# Tuning a minibinder for a DNA-binding protein

The target is a small DNA-binding protein, or possibly one domain of it.

Target sequence: MTDVKAIAKEVVKELKRGQSIVVTASDIALMCAYAPDSKPVRDMLADPTFPPCVSLVEGGTRRYLRKDVERWIERKFQDESRLALQTFRA

The site is mostly helical, with hydrophobic side chains interspersed among charged and polar ones. The binder is a chain of 75 residues folded into three helices.

Starting design: SNKEKLKKAYLEVRDTIEYLYENGKISKESYEDIMEVAEELYEDLKEIESPLAAFAFGQIMVKLIAEAVEEKANQ

The two are predicted to dock like this:
């Protein structure tokens, strides 16, 4: 429980902070409540349908448009939590 | 709206926590702890205008509930 509570505080901090137009992979991880550089994050960024990177610097940190990422996350995971909660009742 | 989605997620999570405790699936200590986290997290997120607030709330709470269920199952 301690690790999840710590992640929760970082998630609130990220969402409360004024939203930048662009986000990095670390920002995206927190937007989804994942640990940074975790397998779920890597799989998500590797998904062929994930929004294209907007960084112009080769070899630099990859950046994405926040609104594109938010829209993708909402579409991809729209019922995930509700279904998980139903599973607990089984 | 974002606030309506968050409130719905919060109520569904509370209902699930209550159900699990009433059915012996989580301990009293876990029930009290995760209910407190749910209330605190909801209060923090409801003041934030983010389309992902409800999703993040659900992701965090599902993890806490799963841990509580597993903990009880190992007693």
């Amino acid at each position: 429980m301690t690790d999840v509570k710590a992640i929760a505080k970082e998630v609130v901090k990220e969402l409360k902070r004024g939203q930048s137009i662009v986000v990095t992979a670390s920002d995206i991880a927190l937007m989804c409540a994942y640990a940074p550089d975790s397998k779920p994050v890597r799989d998500m960024l590797a998904d062929p349908t994930f929004p294209p990177c907007v960084s112009l610097v080769e070899g630099g940190t990859r950046r994405y448009l926040r609104k594109d990422v938010e829209r993708w996350i909402e579409r991809k995971f729209q019922d995930e939590s509700r279904l998980a909660l139903q599973t607990f009742r089984a | 709206s974002n606030k309506e989605k968050l409130k719905k997620a919060y109520l569904e999570v509370r209902d699930t926590i209550e159900y699990l405790y009433e059915n012996g699936k989580i301990s009293k200590e876990s029930y009290e702890d995760i209910m407190e986290v749910a209330e605190e997290l909801y209060e923090d997120l409801k003041e934030i205008e983010s389309p992902l607030a409800a999703f993040a709330f659900g992701q965090i709470m599902v993890k806490l509930i799963a841990e509580a269920v597993e903990e009880k199952a190992n007693q």

All structures and binding effects here are inferred by computation, not observed in experiments. Each variant places one or more mutations in the incumbent, the best binder so far, and is compared with it.

## D33E, P51H and F55M

Q: What happens with D33E in helix 2, P51H in a loop and F55M in helix 3?

A: Computed binding holds about level, so the starting design stays. Glu33 keeps the salt bridge to target Lys5, and His51 rests on target Glu74 instead of Glu70. Phe55 packs on the target's Cys32, Ile73 and Phe77, whereas the slimmer Met55 only grazes that patch.

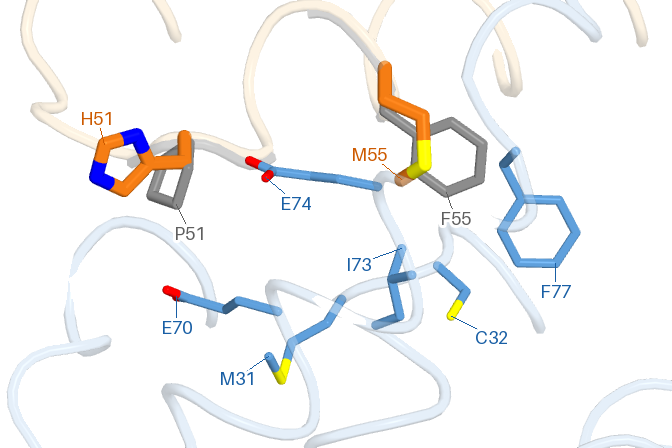
F55M and P51H near target Met31, Cys32, Glu70, Ile73, Glu74 and Phe77, with old side chains gray, new ones orange and target residues blue. Here and below, any dashes link polar atoms that lie close in one sampled model; the text goes by what most predictions agree on, which may be fewer bonds.

## A9M

Q: What does A9M, a longer side chain in helix 1, do?

A: Computed binding goes up, and this variant becomes the incumbent. Ala9 has no lasting contact with the target, but Met9 packs against its Ser81. The extra reach probably bridges a gap. Elsewhere, binder Glu67 gains packing on target Met1.

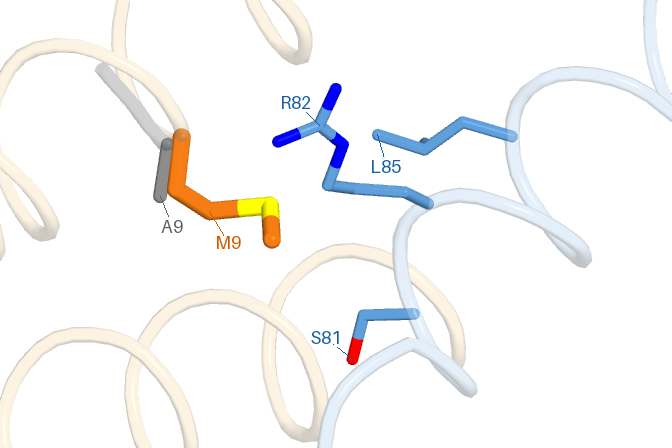
A9M beside target Ser81, Arg82 and Leu85.

## K63Q

Q: Does removing a positive charge from helix 3 with K63Q matter?

A: Predicted binding hardly moves, and the incumbent stays. Gln63 packs on target Val4 as lysine does, but lacks its hydrogen bond to the backbone of target Ala33. That bond and the charge both seem dispensable.

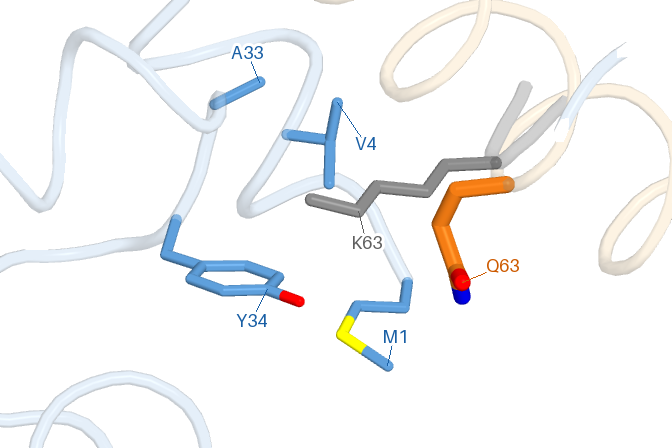
K63Q among target Met1, Val4, Ala33 and Tyr34.

## L45V, L52I, L64G and E67Y

Q: How does L45V in helix 2 fare alongside L52I, L64G and E67Y in helix 3?

A: The variant is a comparable predicted binder and is not kept. Ile52 preserves leucine's packing on target Met31, Glu70 and Ile73. Val45 loses target Val12, Gly64 loses Met1 and Val4, and Tyr67 loses Met1. The salt bridge to target Lys5 also goes. The contacts do not explain why these losses cost so little.

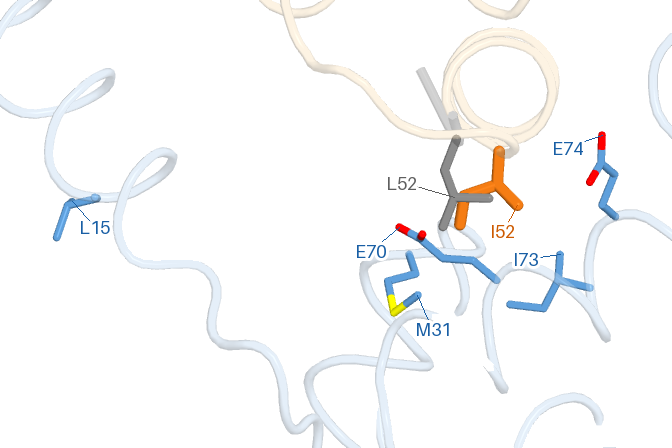
L52I with target Leu15, Met31, Glu70, Ile73 and Glu74.

## E12N

Q: What follows when E12N puts a short, neutral amide in helix 1?

A: Computed binding is essentially unchanged, as is the incumbent. Glu12 packs on target Arg82 and forms a salt bridge with it, while Asn12 leans on target Leu85 instead. The charge pair may be worth little, as is common where water competes for both partners.

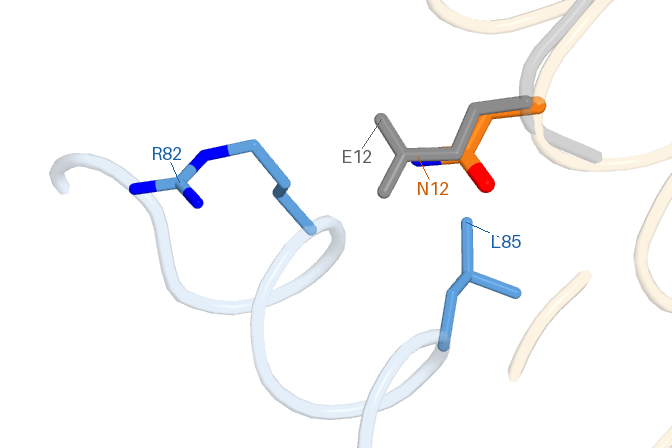
E12N near target Arg82 and Leu85.

## Q59R

Q: And if Q59R introduces a long, positive side chain in helix 3?

A: The result is a better predicted binder and the new incumbent. Gln59 hydrogen-bonds to the backbone of target Cys32. Arg59 keeps that bond, adds a salt bridge to target Glu80 and a hydrogen bond to Tyr34, and packs on Ala33, Tyr34 and Phe77. A backbone hydrogen bond with target Ser81 also appears. Arginine probably suits this spot because its long stem can pack while its charged tip serves several polar partners.

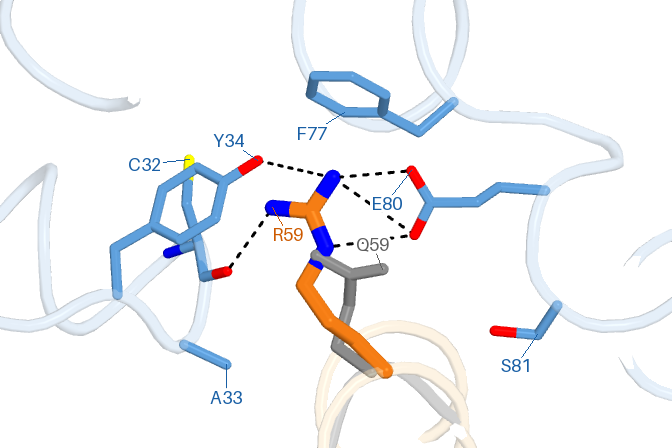
Q59R amid target Cys32, Ala33, Tyr34, Phe77, Glu80 and Ser81.

## Y19H

Q: What is the effect of a smaller ring in helix 1, through Y19H?

A: There is no appreciable shift in computed binding, and the mutation is set aside. Like tyrosine, His19 packs on target Arg89 and hydrogen-bonds to its backbone, so either ring seems to serve.

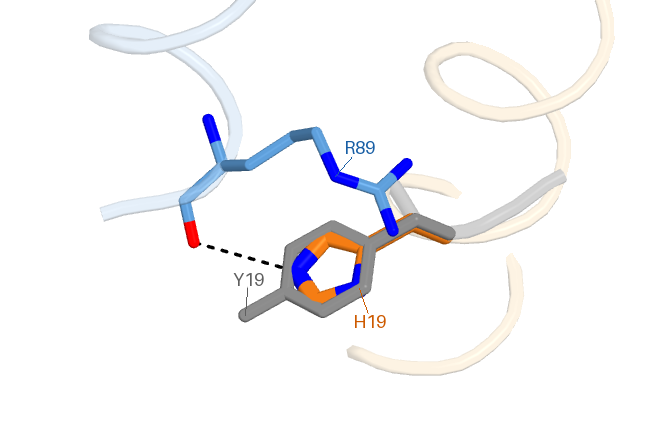
Y19H next to target Arg89.

## L52K

Q: How does the design respond to L52K, a charge early in helix 3?

A: Computed binding goes down sharply, so the incumbent stands. Leu52 packs on target Met31, Glu70 and Ile73, but Lys52 retains only Glu70. Binder residues Met9, Pro51 and Phe55 each lose a contact too, and binder Lys8 ends up near the like charge of target Arg82. A charged tip probably fits poorly against methionine and isoleucine, unsettling the wider interface.

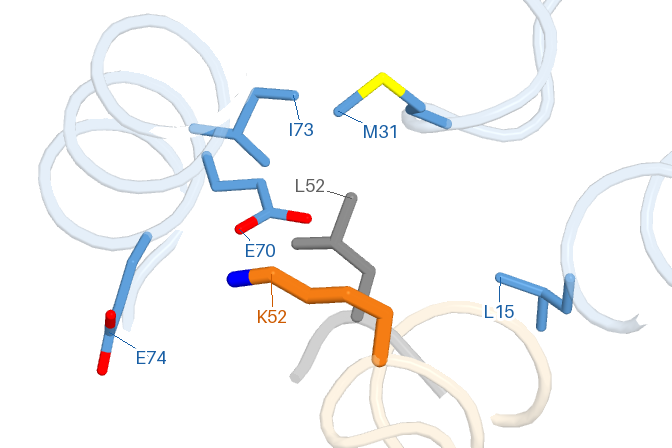
L52K with target Leu15, Met31, Glu70, Ile73 and Glu74.

## L45D, I65Y and E67M

Q: What comes of L45D in helix 2 with I65Y and E67M in helix 3?

A: This is a far poorer predicted binder, and it is dropped. In the incumbent, Leu45 packs on target Val12, Ile65 packs on Phe88, and Glu67 just brushes Val4. The variant cannot be placed reliably on the target, so its contacts are unknown. A charge facing valine or extra bulk beside phenylalanine could be responsible, but neither is tested alone.

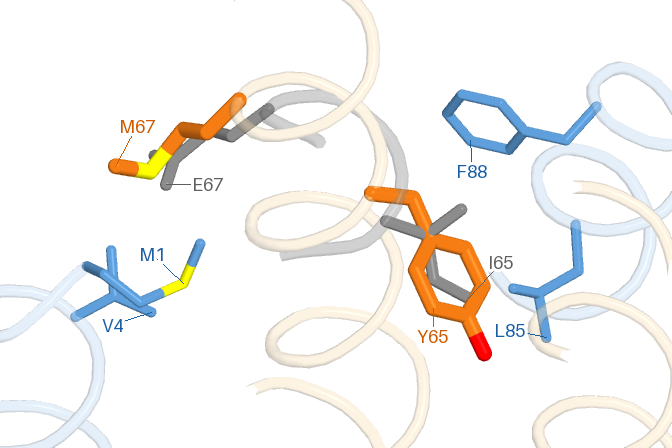
I65Y and E67M with target Met1, Val4, Leu85 and Phe88.

## D33E, L52F, L64Y and I65Y

Q: What if D33E in helix 2 accompanies three new aromatics in helix 3, L52F, L64Y and I65Y?

A: Predicted binding drops steeply, leaving the incumbent in place. No trustworthy arrangement of the complex emerges. The rings replace aliphatic side chains that pack on the target's Met31, Glu70 and Ile73 (Leu52), Val4 (Leu64) and Phe88 (Ile65), so crowding is plausible. D33E, tolerated earlier, is a less likely cause. I65Y is shared with the previous variant, which makes it suspect without proving anything.

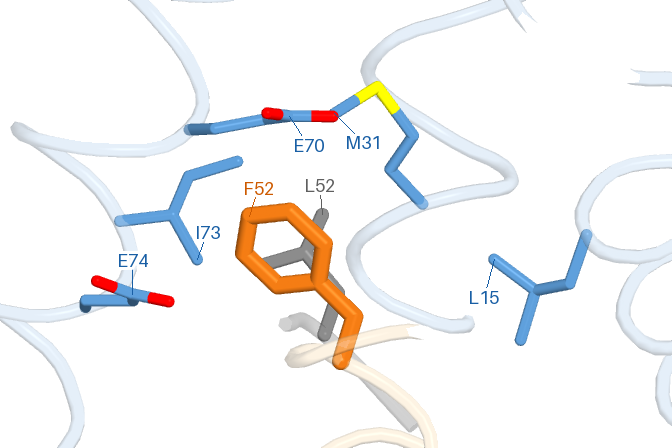
L52F with target Leu15, Met31, Glu70, Ile73 and Glu74.

## M9E, L11E and D33E

Q: Where do three glutamates lead, M9E and L11E in helix 1 and D33E in helix 2?

A: Computed binding stays much the same, and none is carried forward. Glu9 trades methionine's packing on target Ser81 for a hydrogen bond to it. Position 11 makes no lasting target contact either way, and Glu33 keeps the salt bridge to target Lys5 while adding packing on Lys5 and Met1. At position 9, reaching the serine may matter more than being hydrophobic.

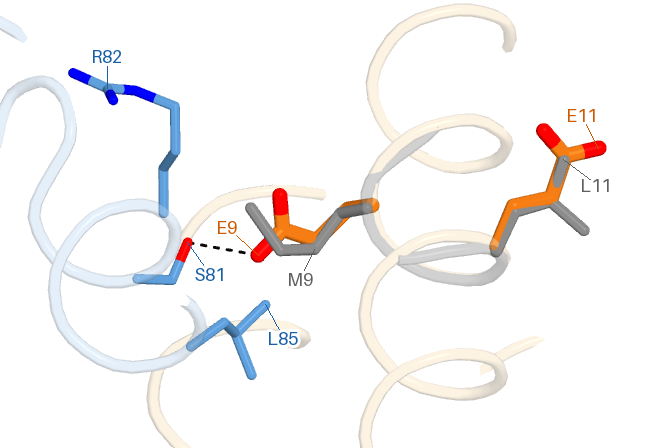
M9E and L11E with target Ser81, Arg82 and Leu85.

## A54P, R59Q and K63R

Q: How do A54P, R59Q and K63R, all in helix 3, work out together?

A: They give a much poorer predicted binder, which is discarded. Of the arginine's contacts, Gln59 keeps only the backbone hydrogen bond with target Ser81. Arg63 still packs on target Val4 and adds Tyr34 packing and a hydrogen bond to the Ala33 backbone, evidently without compensating. Position 54 has no steady target contact before or after, but proline can distort a helix and may compound the loss of Arg59.

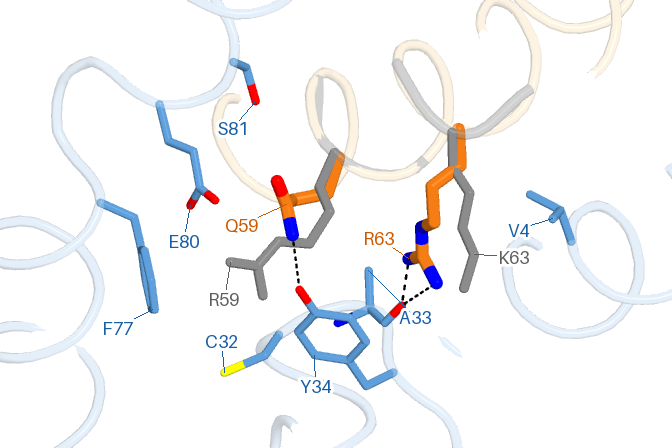
R59Q and K63R among target Val4, Cys32, Ala33, Tyr34, Phe77, Glu80 and Ser81.

## P51I, R59D and L64V

Q: What about P51I in the loop, combined with R59D and L64V in helix 3?

A: Computed binding goes down a long way, and the incumbent remains. The modelled placement is too uncertain to read contacts from. Asp59 would put a short, negative side chain where arginine pairs with target Glu80, a likely mismatch. However, the residues packing on target Glu70 (Pro51) and Val4 (Leu64) change too, so the cause is not isolated.

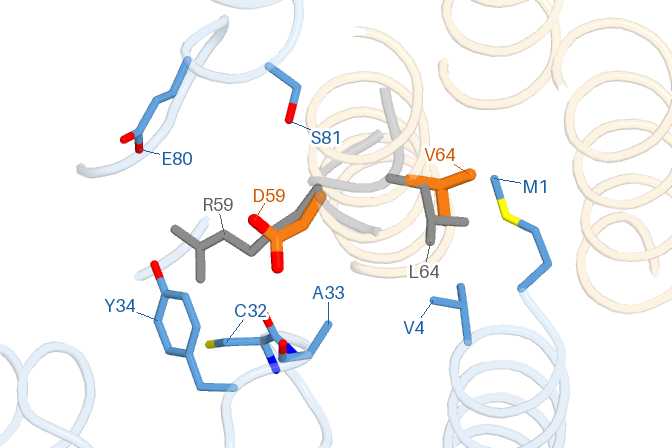
R59D and L64V with target Met1, Val4, Cys32, Ala33, Tyr34, Glu80 and Ser81.

## E12W, L45M, F55V and V62F

Q: What results from E12W in helix 1, L45M in helix 2, and F55V and V62F in helix 3?

A: The variant is a markedly poorer predicted binder and is passed over. Trp12 packs on target Leu85, which Glu12 only skims, and Met45 keeps target Val12. Val55 holds target Phe77 but exchanges Cys32 and Ile73 for Glu74. Phe62 gains target Phe77 and loses Leu85, as binder Val13 and Thr16 also lose Leu85. The larger rings may displace well-fitted neighbours, though no single mutation can be blamed.

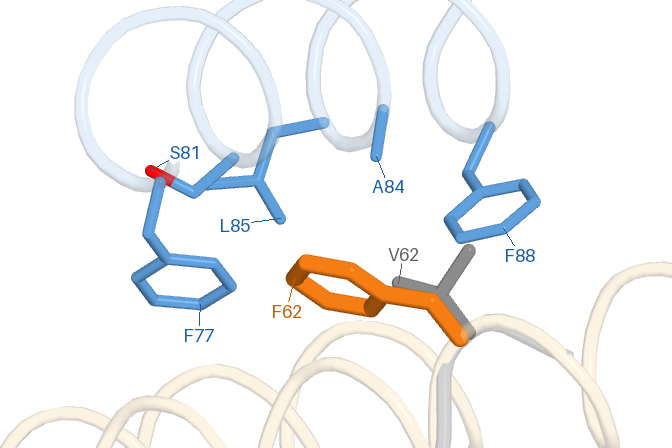
V62F against target Phe77, Ser81, Ala84, Leu85 and Phe88.

## R59W

Q: What does a broad aromatic ring do in helix 3, with R59W?

A: Computed binding goes down heavily, so Arg59 stays. Trp59 still hydrogen-bonds with target Tyr34 and Ser81, and packs on Tyr34, Glu80 and Ser81. It loses the Glu80 salt bridge, the Cys32 backbone bond and the packing on Ala33 and Phe77. Bulk apparently cannot replace arginine's flexible reach and charge.

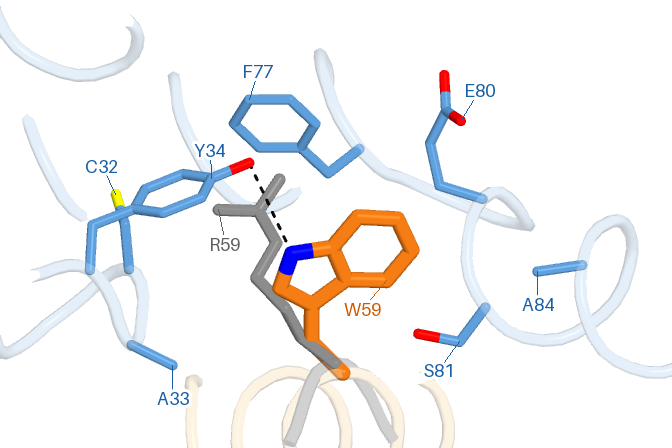
R59W amid target Cys32, Ala33, Tyr34, Phe77, Glu80, Ser81 and Ala84.

## Y19H, F55I and V69M

Q: How does Y19H in helix 1 fare with F55I and V69M in helix 3?

A: Computed binding goes up, and all three enter the incumbent. Met69 reaches target Phe88, with which Val69 has no steady contact. Ile55 keeps target Ile73 and picks up Glu74 in place of Cys32 and Phe77. His19 still packs on target Arg89, without the backbone bond. Since Y19H alone makes little difference, the helix 3 pair is the likelier source, perhaps through methionine's packing on the aromatic ring.

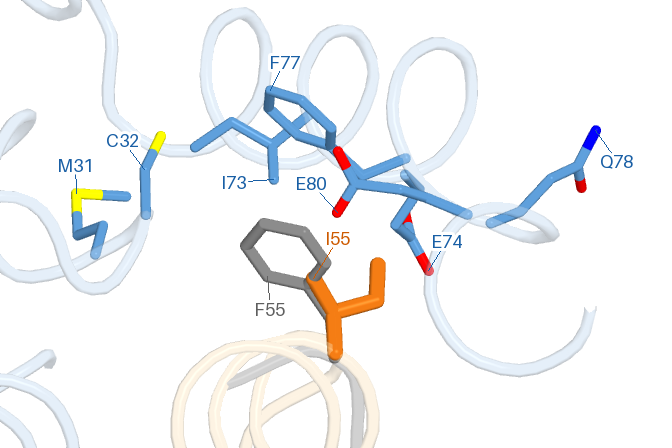
F55I with target Met31, Cys32, Ile73, Glu74, Phe77, Gln78 and Glu80.

## A68S

Q: Does adding a hydroxyl to helix 3 with A68S change anything?

A: Predicted binding is about equal, and alanine is retained. Ala68 has no regular target contact and Ser68 only brushes target Met1, so this position seems peripheral.

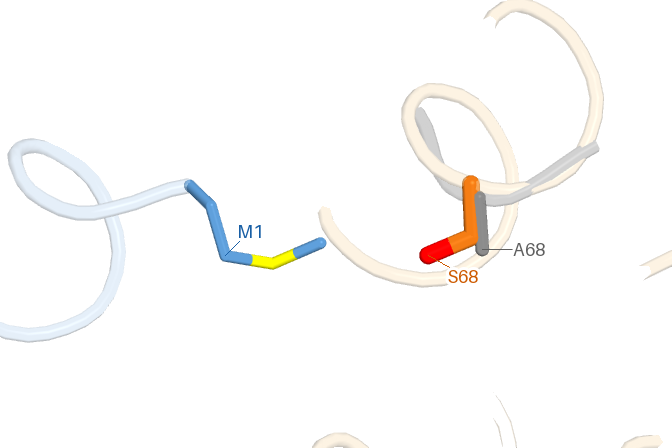
A68S near target Met1.

## D15I, V37T, A54G and E67Q

Q: What happens with D15I in helix 1, V37T in helix 2, and A54G and E67Q in helix 3?

A: The combination is a better predicted binder and takes over as incumbent. Yet Ile15 gives up a backbone hydrogen bond with target Arg89, and Thr37 loosens the packing on target Lys5. Gln67 loses the bond to target Met1's backbone and only grazes Thr2 and Val4. Position 54 remains out of steady contact. The gain may be indirect: target Arg89 now forms a salt bridge with binder Glu12 and both packs and hydrogen-bonds with binder Thr16. No mutation can be credited individually.

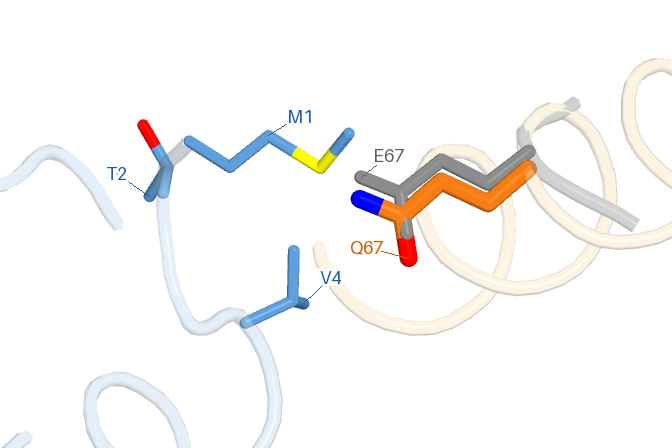
E67Q near target Met1, Thr2 and Val4.

## The final design

That last incumbent is the best overall, carrying A9M, D15I, Y19H, V37T, A54G, F55I, Q59R, E67Q and V69M. It is a far better predicted binder than the start, and its interface is modelled with confidence.

Final sequence: SNKEKLKKMYLEVRITIEHLYENGKISKESYEDIMETAEELYEDLKEIESPLAGIAFGRIMVKLIAQAMEEKANQ

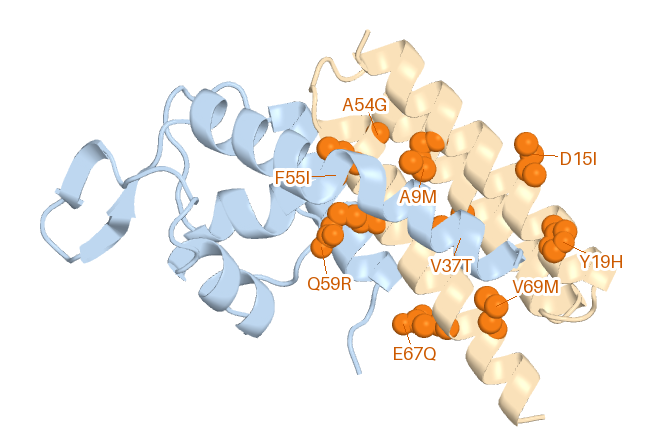
The whole final complex, with the target pale blue, the binder pale orange and side chains that differ from the start as orange spheres.

## What this target wants from a binder

The predictions favor an interface centred on binder helix 3. Position 59 is best served by arginine, which links the target's Cys32 backbone, Tyr34 and Glu80. Position 52 suits leucine, or apparently isoleucine, against target Met31 and Ile73. Hydrophobic Ile55 covers target Ile73 and Phe77, while Ile60, never varied, covers target Ala8, Val11 and Ala33. Binder Leu20, Val62, Ile65, Ala66 and Met69 gather around target Phe88.

In helix 1, the predictions favor a side chain at position 9 long enough to reach target Ser81, with Glu12 and Thr16 meeting target Leu85 and Arg89. Binder positions 19, 33, 63 and 68 appear tolerant of modest changes.

The clearest things to avoid are lysine at binder position 52 and tryptophan at 59, each sharply lowering computed binding on its own. Aspartate at 45 or 59, proline at 54 and aromatic rings at 52, 62 or 65 also warrant caution, though these appear only in combinations.